Reading the interface between a nanobody and a Halapricum protein

The target is a halobacterial output domain-containing protein from Halapricum, possibly just one domain of it: MSEDIEKHASGGDARPEGNFHEALQELLISAHENGIDVTGGWQIVPEGDTALAWDVEITQLARETTHQSPTTDRFPIDSILTAVASHEGVEKTELPPLQDSIDVESLETMFDDLADGQPGEVTFYYSGHRVTVYGDGRITVEG

The starting binder is a nanobody: DVQLQASGGGSVQAGGSLRLSCVASQNIFSKSRSGWYRQVPGSQRERVALIHQNIIAYAGSVEGRFTISRDNAKNSIYLQMNNLKPEDSAVYYCRAILRSDYWGQGTQVTVSS

Here is the predicted structure of the unmutated complex.
Amino acid sequence: MSEDIEKHASGGDARPEGNFHEALQELLISAHENGIDVTGGWQIVPEGDTALAWDVEITQLARETTHQSPTTDRFPIDSILTAVASHEGVEKTELPPLQDSIDVESLETMFDDLADGQPGEVTFYYSGHRVTVYGDGRITVEG
Amino acid sequence: DVQLQASGGGSVQAGGSLRLSCVASQNIFSKSRSGWYRQVPGSQRERVALIHQNIIAYAGSVEGRFTISRDNAKNSIYLQMNNLKPEDSAVYYCRAILRSDYWGQGTQVTVSS
């Protein structure tokens, strides 16, 4: 009955592989939250009379955030802020003002020049990230 | 009066690369809205790549294949064209807009299949 649902909510998953994955995830997240740099090589040699030993390499994956702006002919400033905020994991109000980082009028002019007949892209740097705005409304944030 | 001189065109096979250069007679590219345009006979001139300050824009037809860059010390902008296709064949013109609208004389790019 519903007893199995409670068992799945804990780290005591009945499948050994699920337990390992979940424990590893929690360990990495906890270490990150405590300011520990887990990247690089780790040699694990257990004490005792076992012949087991491991060499573990941890690499942080690069992240890219993709956002779809609402369909419009106007340059999507709010969507840019939303995409960058999502990428940083913060609220839009925590970001530096866009106009402090870049000439917004110039962005709008160059975007309008491209939208005049064919899809294109505009790329700029904002809040430490490379932002690309495509003519079809897609926005990507890298960095 | 500012003069723009475009160069670097030529003939290549499809999949090849070329690098175009545009040299200005004065320091103009640091402040101007500049870039590359291309024209096939019988068609209107189309925008290829634009640069203004730290903002770069590309036409969708060249996305991921072409790269515009600027060297203010050499009063130059460049267009690196990779993975060229026959439809990229055109006369390529550099342009700079500041107080006036300046155009280079063009350089022919021909891509054979």

The site combines a helical stretch of the target (S106, L107, T109, M110, D113, L114), a strand (E121 to Y125) and neighbouring loops. The binder's CDR2 forms backbone hydrogen bonds with the strand, from I56 to target T123 and from Y58 to target E121, while its I55 rests against target I102, S106, L107 and M110. Numbering is sequential along each chain, not an antibody scheme.

All structures and binding effects here are computed, and only experiments could confirm them. Each round makes substitutions in the reference, the best binder so far.

Problem: Is predicted binding to the target preserved in the R33Y/H52K variant?

Solution: Preserved and improved, so this becomes the reference. In CDR1, R33 only grazes the target helix, whereas Y33 packs against target M110 and hydrogen bonds to D113. In CDR2, K52 keeps the histidine's hydrogen bond to target S106 and its contact with M110. The tyrosine, offering both a greasy ring and a polar tip, is the likelier contributor, though the two changes are not separated.

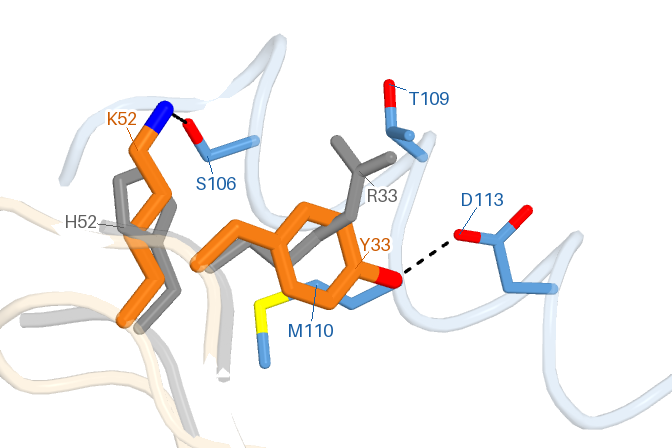
R33Y/H52K beside target S106, T109, M110 and D113, with old side chains gray, new ones orange and target residues blue. Each close-up shows one of several predicted models, with close polar atoms joined by dashes; only those that persist from model to model count as bonds in the text.

Problem: True or false: I56L/Y58R is predicted to bind less tightly than the reference.

Solution: False; it is predicted to bind more tightly, and both substitutions carry forward. These CDR2 positions keep their backbone bonds to the target strand. R58 lies against target E121 as the tyrosine did, but adds a salt bridge, and binder E63 stops pressing on that same glutamate. A better match of charges plausibly explains the gain.

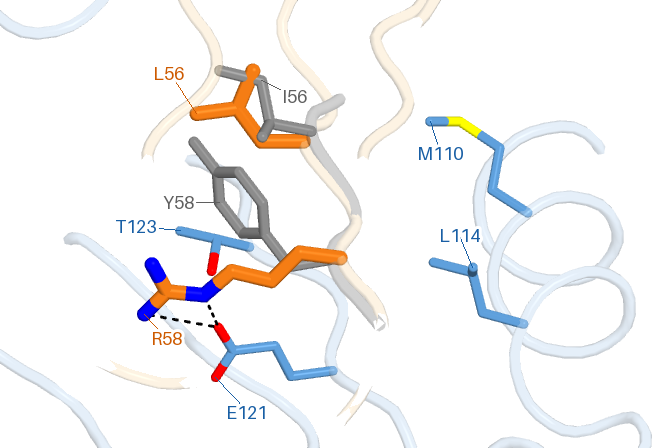
I56L/Y58R with target M110, L114, E121 and T123.

Problem: Is Y33M/L56P worth making in the binder?

Solution: Probably not; predicted binding falls steeply, and no reliable pose emerges. Methionine lacks the hydroxyl with which Y33 bonds to target D113. Proline has no backbone NH and fits poorly in a paired strand, so it may disrupt the link to target T123.

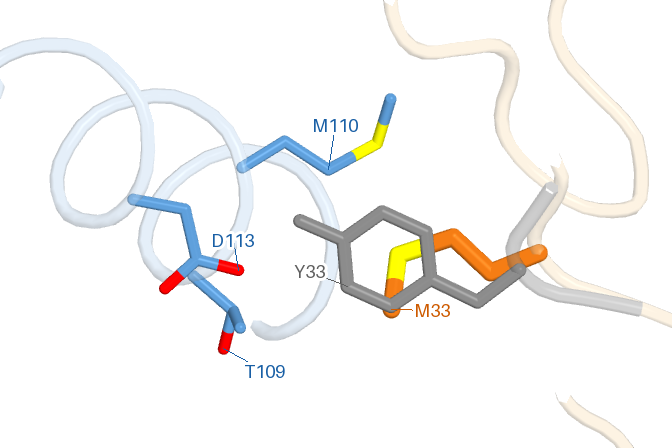
Y33M laid onto the reference pose, near target T109, M110 and D113.

Problem: Would I51W/I55K tighten or loosen the modelled grip on the target?

Solution: Loosen it greatly, leaving the binder's placement uncertain. I55 normally nestles among target I102, L107 and M110, a nonpolar patch where lysine's charge would be costly to bury. I51 only brushes M110, and a bulky tryptophan there might disturb CDR2 itself.

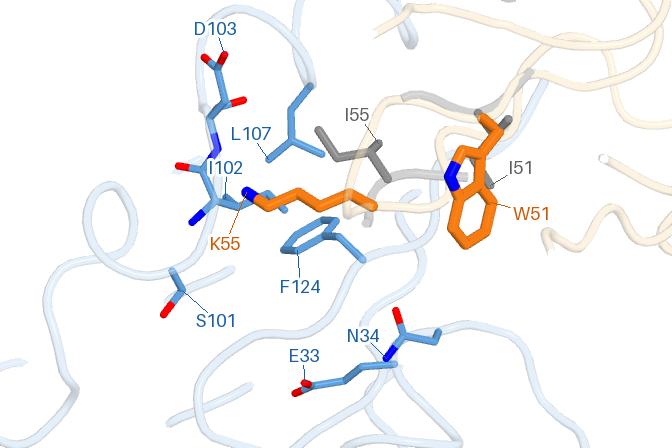
I51W/I55K laid onto the reference pose, near target I102, D103, L107 and F124.

Problem: Is Y33L/Q53G predicted to be worse at binding than the reference?

Solution: Yes, it is worse in the prediction. L33 still packs against target M110 but cannot hydrogen bond to D113, which suggests that nonpolar contact does only part of the tyrosine's job. Glycine at CDR2 position 53 gives up a faint contact with target D103, and binder A57 loses its packing against target V122.

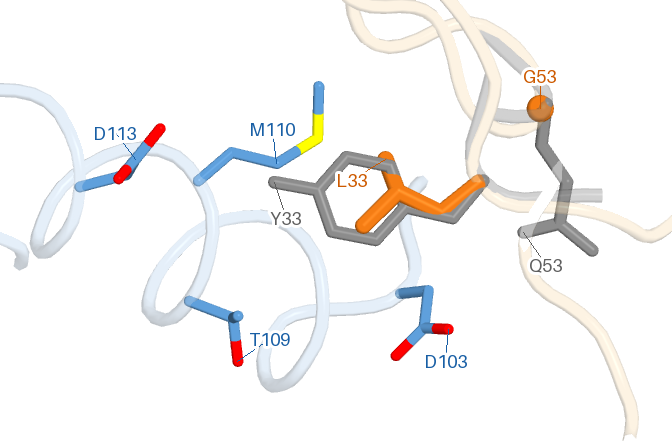
Y33L/Q53G with target D103, T109, M110 and D113.

Problem: How would predicted binding shift if the binder took on I51V/A59L?

Solution: It would likely weaken a great deal. V51 skims target M110 just as isoleucine does. L59, further along CDR2, stays in light contact with target L114 and G120, losing only the alanine's brush with P119. These small differences do not explain so large a drop.

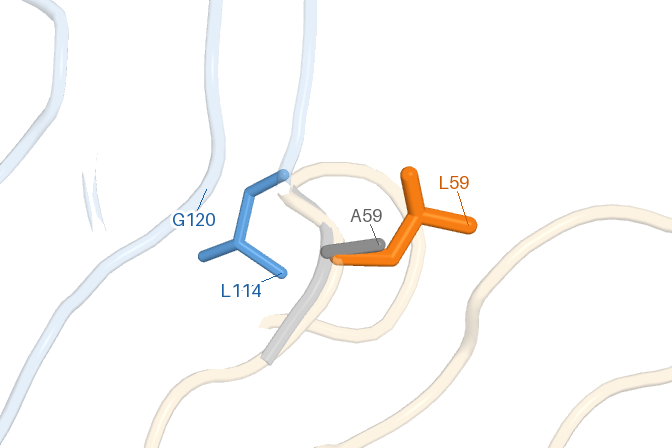
A59L beside target L114 and G120.

Problem: Does predicted binding survive in the L50G/I55D variant?

Solution: No, it is sharply reduced, and the model cannot settle on a pose. Glycine removes the CDR2 side chain that rests on target L114, while aspartate brings a negative charge to the nonpolar patch under I55. Both charges have now fared badly at 55, consistent with a need for a hydrophobic residue, although each comes with a second substitution.

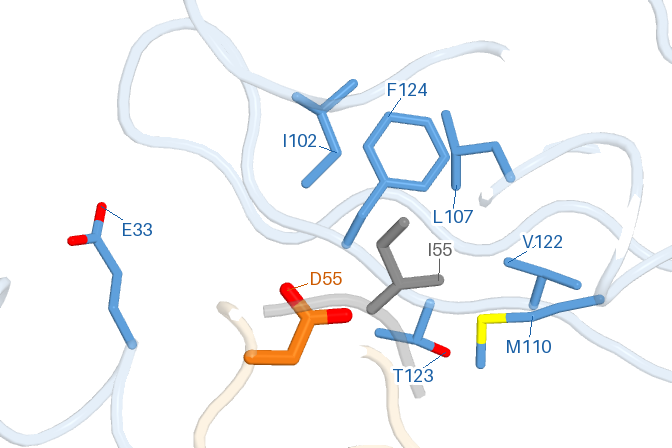
I55D laid onto the reference pose, near target I102, L107, M110 and F124.

Problem: True or false: I51H/L56R is expected to bind less tightly than the reference.

Solution: True; predicted binding is far weaker, with no dependable pose. In the reference, I51 hardly meets the target and L56 holds target T123 through its backbone, a bond arginine could also make. Those contacts leave the result unexplained, though replacing two hydrophobic side chains with polar ones may unsettle CDR2.

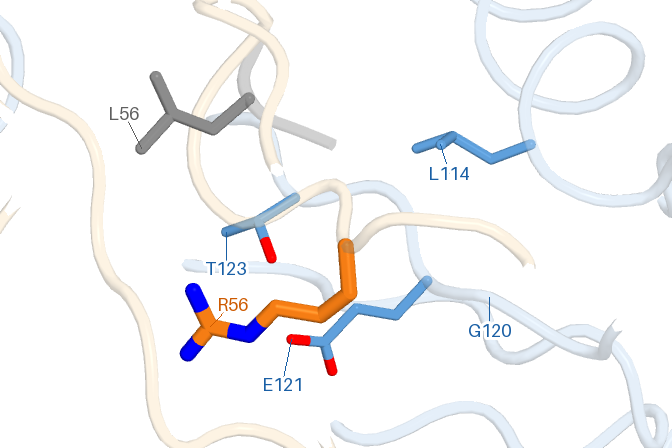
L56R laid onto the reference pose, near target L114, G120, E121 and T123.

Problem: Would L56F/A57G be worth trying?

Solution: Probably, yes. A gain in binding is predicted, and this becomes the reference. F56 keeps the backbone bond to target T123. A57 packs against target M110 and V122, whereas G57 only grazes them, along with L114 and E121. Meanwhile binder Y33 gains packing on target T109, binder L50 gains it on M110, and binder E63 is no longer close to the like-charged E121.

The costs are binder K52's packing on M110 and a backbone bond from binder G60 to target P119. Removing the methyl group may let the binder settle differently against the helix, though F56 could share the credit.

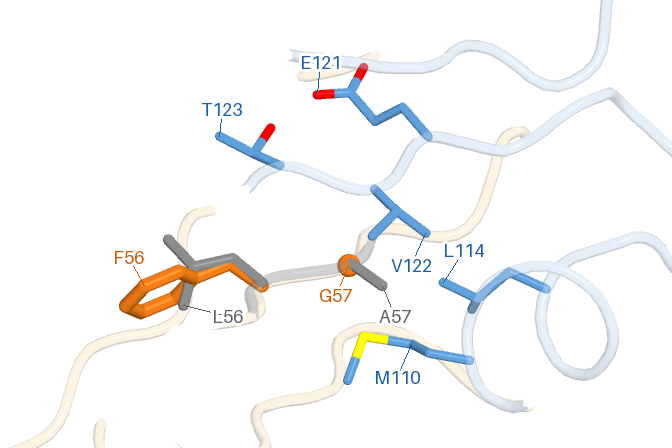
L56F/A57G with target M110, L114, E121, V122 and T123.

Problem: Does Y33D/L50F tighten or loosen the predicted hold?

Solution: It loosens the predicted hold considerably. D33 makes no lasting contact, giving up target T109, M110 and D113, and its charge may be repelled by that aspartate. F50 keeps M110 but loses the leucine's contact with L114. Binder K52 trades its hydrogen bond to target S106 for packing, and framework R47 no longer packs against D113.

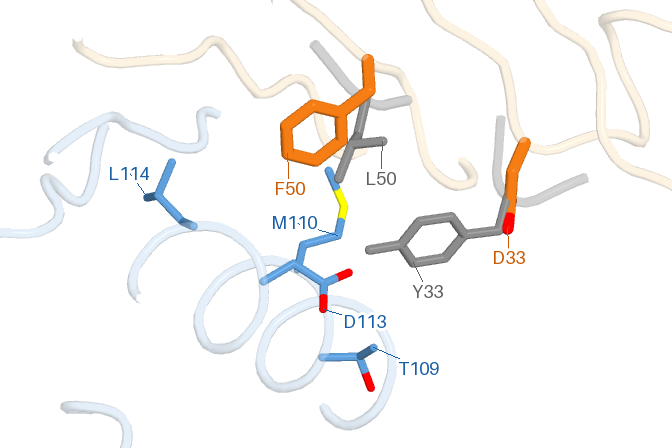
Y33D/L50F with target T109, M110, D113 and L114.

Problem: Is G57S/R58Q a worse binder than the reference in the model?

Solution: Yes, it is predicted to be much worse. Q58 hydrogen bonds to target E121, but a neutral amide cannot replace the salt bridge. S57 packs against target L114 and V122, and the G60 backbone bond to target P119 returns. However, binder Y33 loses T109 and binder L50 loses M110, the very contacts that arrive with L56F/A57G.

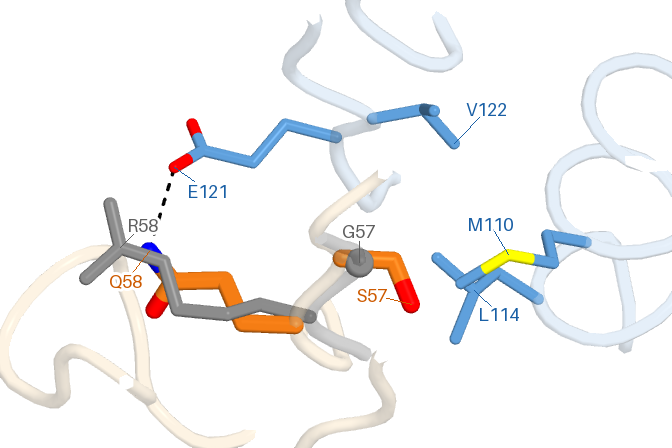
G57S/R58Q with target M110, L114, E121 and V122.

Problem: How would computed binding respond to I51L/G57F?

Solution: It would likely weaken. L51 touches target M110 as lightly as isoleucine does. F57 gains packing on target L114, but binder L50 loses both L114 and M110, and binder E63 again sits near the like-charged E121. The ring seems to make its own contact at the leucine's expense.

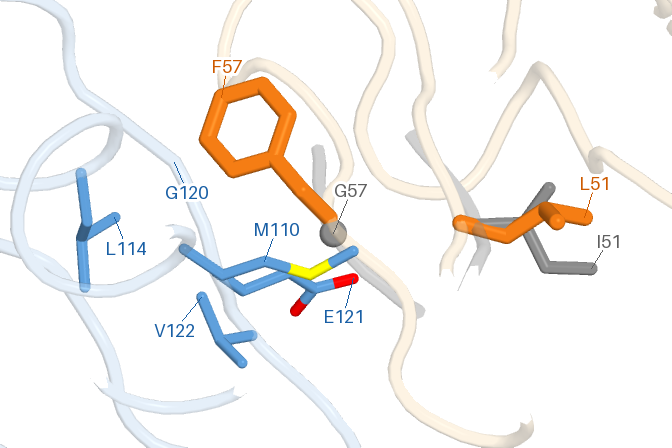
I51L/G57F with target M110, L114, G120, E121 and V122.

Problem: Is predicted binding preserved with F56R/G57F?

Solution: No, it is greatly reduced. R56 retains the backbone bond to target T123, and F57 packs against target L114 and V122. New contacts appear, including a hydrogen bond between binder R47 and target Q118, yet binder L50 again loses L114. This drop is larger than with I51L/G57F, hinting that arginine suits 56 poorly, though the contacts do not show why.

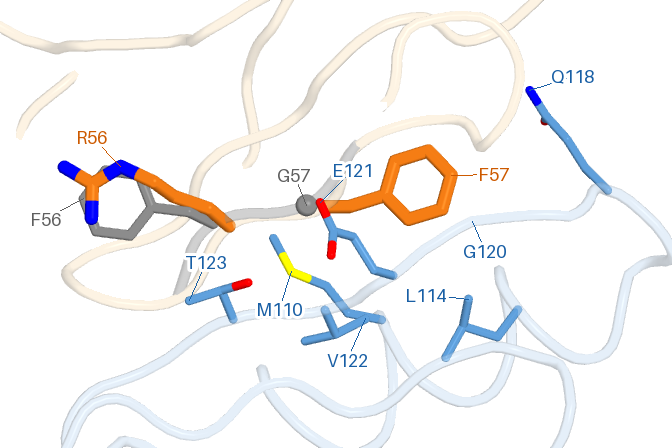
F56R/G57F with the reference binder laid onto the new pose, near target M110, L114, V122 and T123.

Problem: True or false: Y33W/G57P has weaker predicted binding than the reference.

Solution: True, by a wide margin, and the model finds no convincing pose. Tryptophan is larger than tyrosine and lacks the hydroxyl suited to target D113. Proline stiffens the backbone between the two binder residues that pair with the target strand. Either change could be responsible.

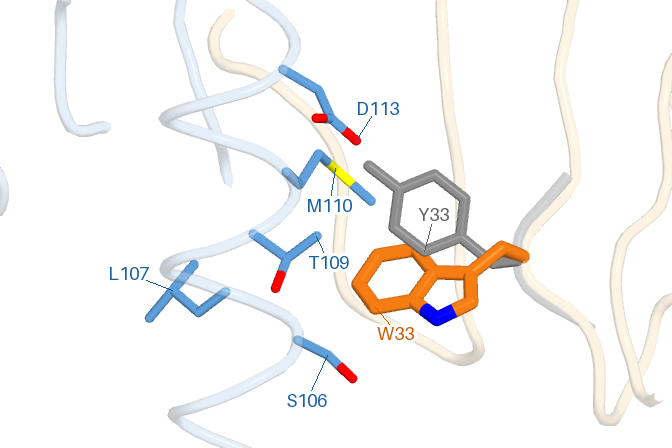
Y33W laid onto the reference pose, near target S106, T109, M110 and D113.

Problem: Is there a case for K52H/R58H?

Solution: Probably not; binding is predicted to fall. H52 keeps the hydrogen bond to target S106. H58 keeps its backbone bond and packing with target E121, but offers a hydrogen bond in place of the salt bridge, and binder E63 presses on E121 again. Despite new contacts with target T123 and Q118, losing positive charge beside an acidic surface is the likely cost.

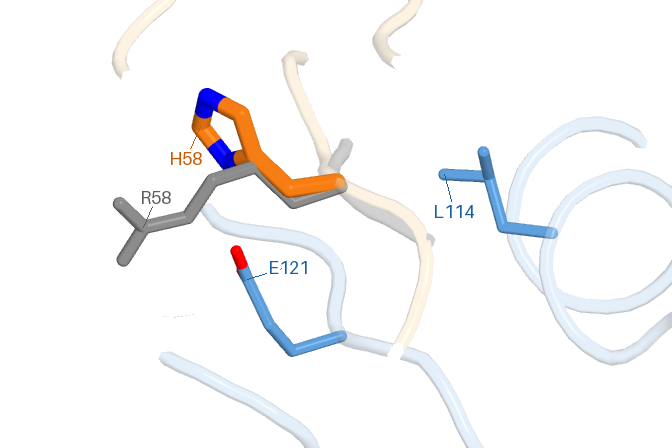
R58H beside target L114 and E121.

Problem: Would Y33H/G57S firm up or relax the modelled grip?

Solution: Relax it, and by a lot. The shorter H33 only skims target M110 and D113, losing the tyrosine's packing and hydrogen bond. S57 rests on target V122, while binder L50 loses both M110 and L114. Two attachments to the helix thus give way together.

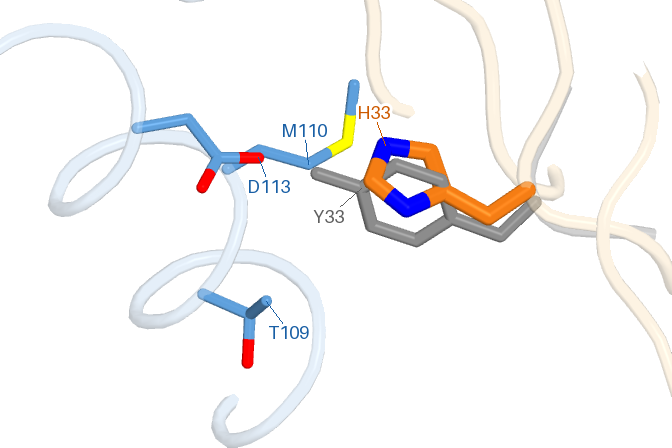
Y33H with target T109, M110 and D113.

Problem: Is K52N/G57S expected to be worse at binding than the reference?

Solution: Yes, far worse in the prediction. N52 packs against target M110 but lacks the hydrogen bond to S106 that both lysine and histidine can make. S57 meets target V122, while binder Y33 loses T109 and binder L50 loses M110 and L114. Every posed variant that replaces G57 costs L50 some packing, suggesting that a side chain at 57 interferes with its fit.

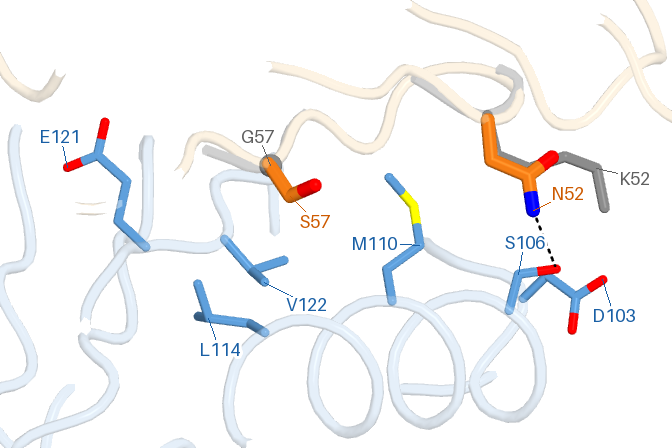
K52N/G57S with target D103, S106, M110, L114, E121 and V122.

The best design overall carries R33Y/H52K/I56F/A57G/Y58R. It is predicted to bind far better than the starting nanobody, with a confidently modelled interface.

Its sequence is: DVQLQASGGGSVQAGGSLRLSCVASQNIFSKSYSGWYRQVPGSQRERVALIKQNIFGRAGSVEGRFTISRDNAKNSIYLQMNNLKPEDSAVYYCRAILRSDYWGQGTQVTVSS

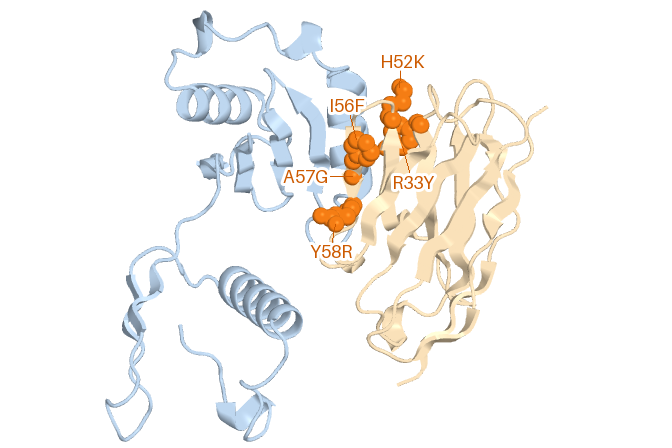
The final complex, with the target pale blue, the binder pale orange and side chains that differ from the start as orange spheres.

The predictions favor a binder that holds the target's helix and strand together, with the caution that substitutions are only ever tested in pairs. On the helix, they favor tyrosine at binder position 33, covering target T109 and M110 while bonding to D113, and a hydrogen-bonding partner for S106 at 52, here lysine. Hydrophobic L50 covers target M110 and L114, I55 meets the patch around I102 and L107, and framework R47 forms a salt bridge with D113.

Along the strand, they favor intact backbone bonds from binder 56 and 58 to target T123 and E121, with a hydrophobic residue such as phenylalanine at 56, glycine at 57 and arginine at 58 to pair with E121's charge. They disfavor replacing Y33, putting charge at 55 or 56, proline at 56 or 57, side chains on the current G57, and neutral replacements for R58. No variant that changes I51 or A59 is predicted to improve binding, so even these lightly contacting residues deserve care.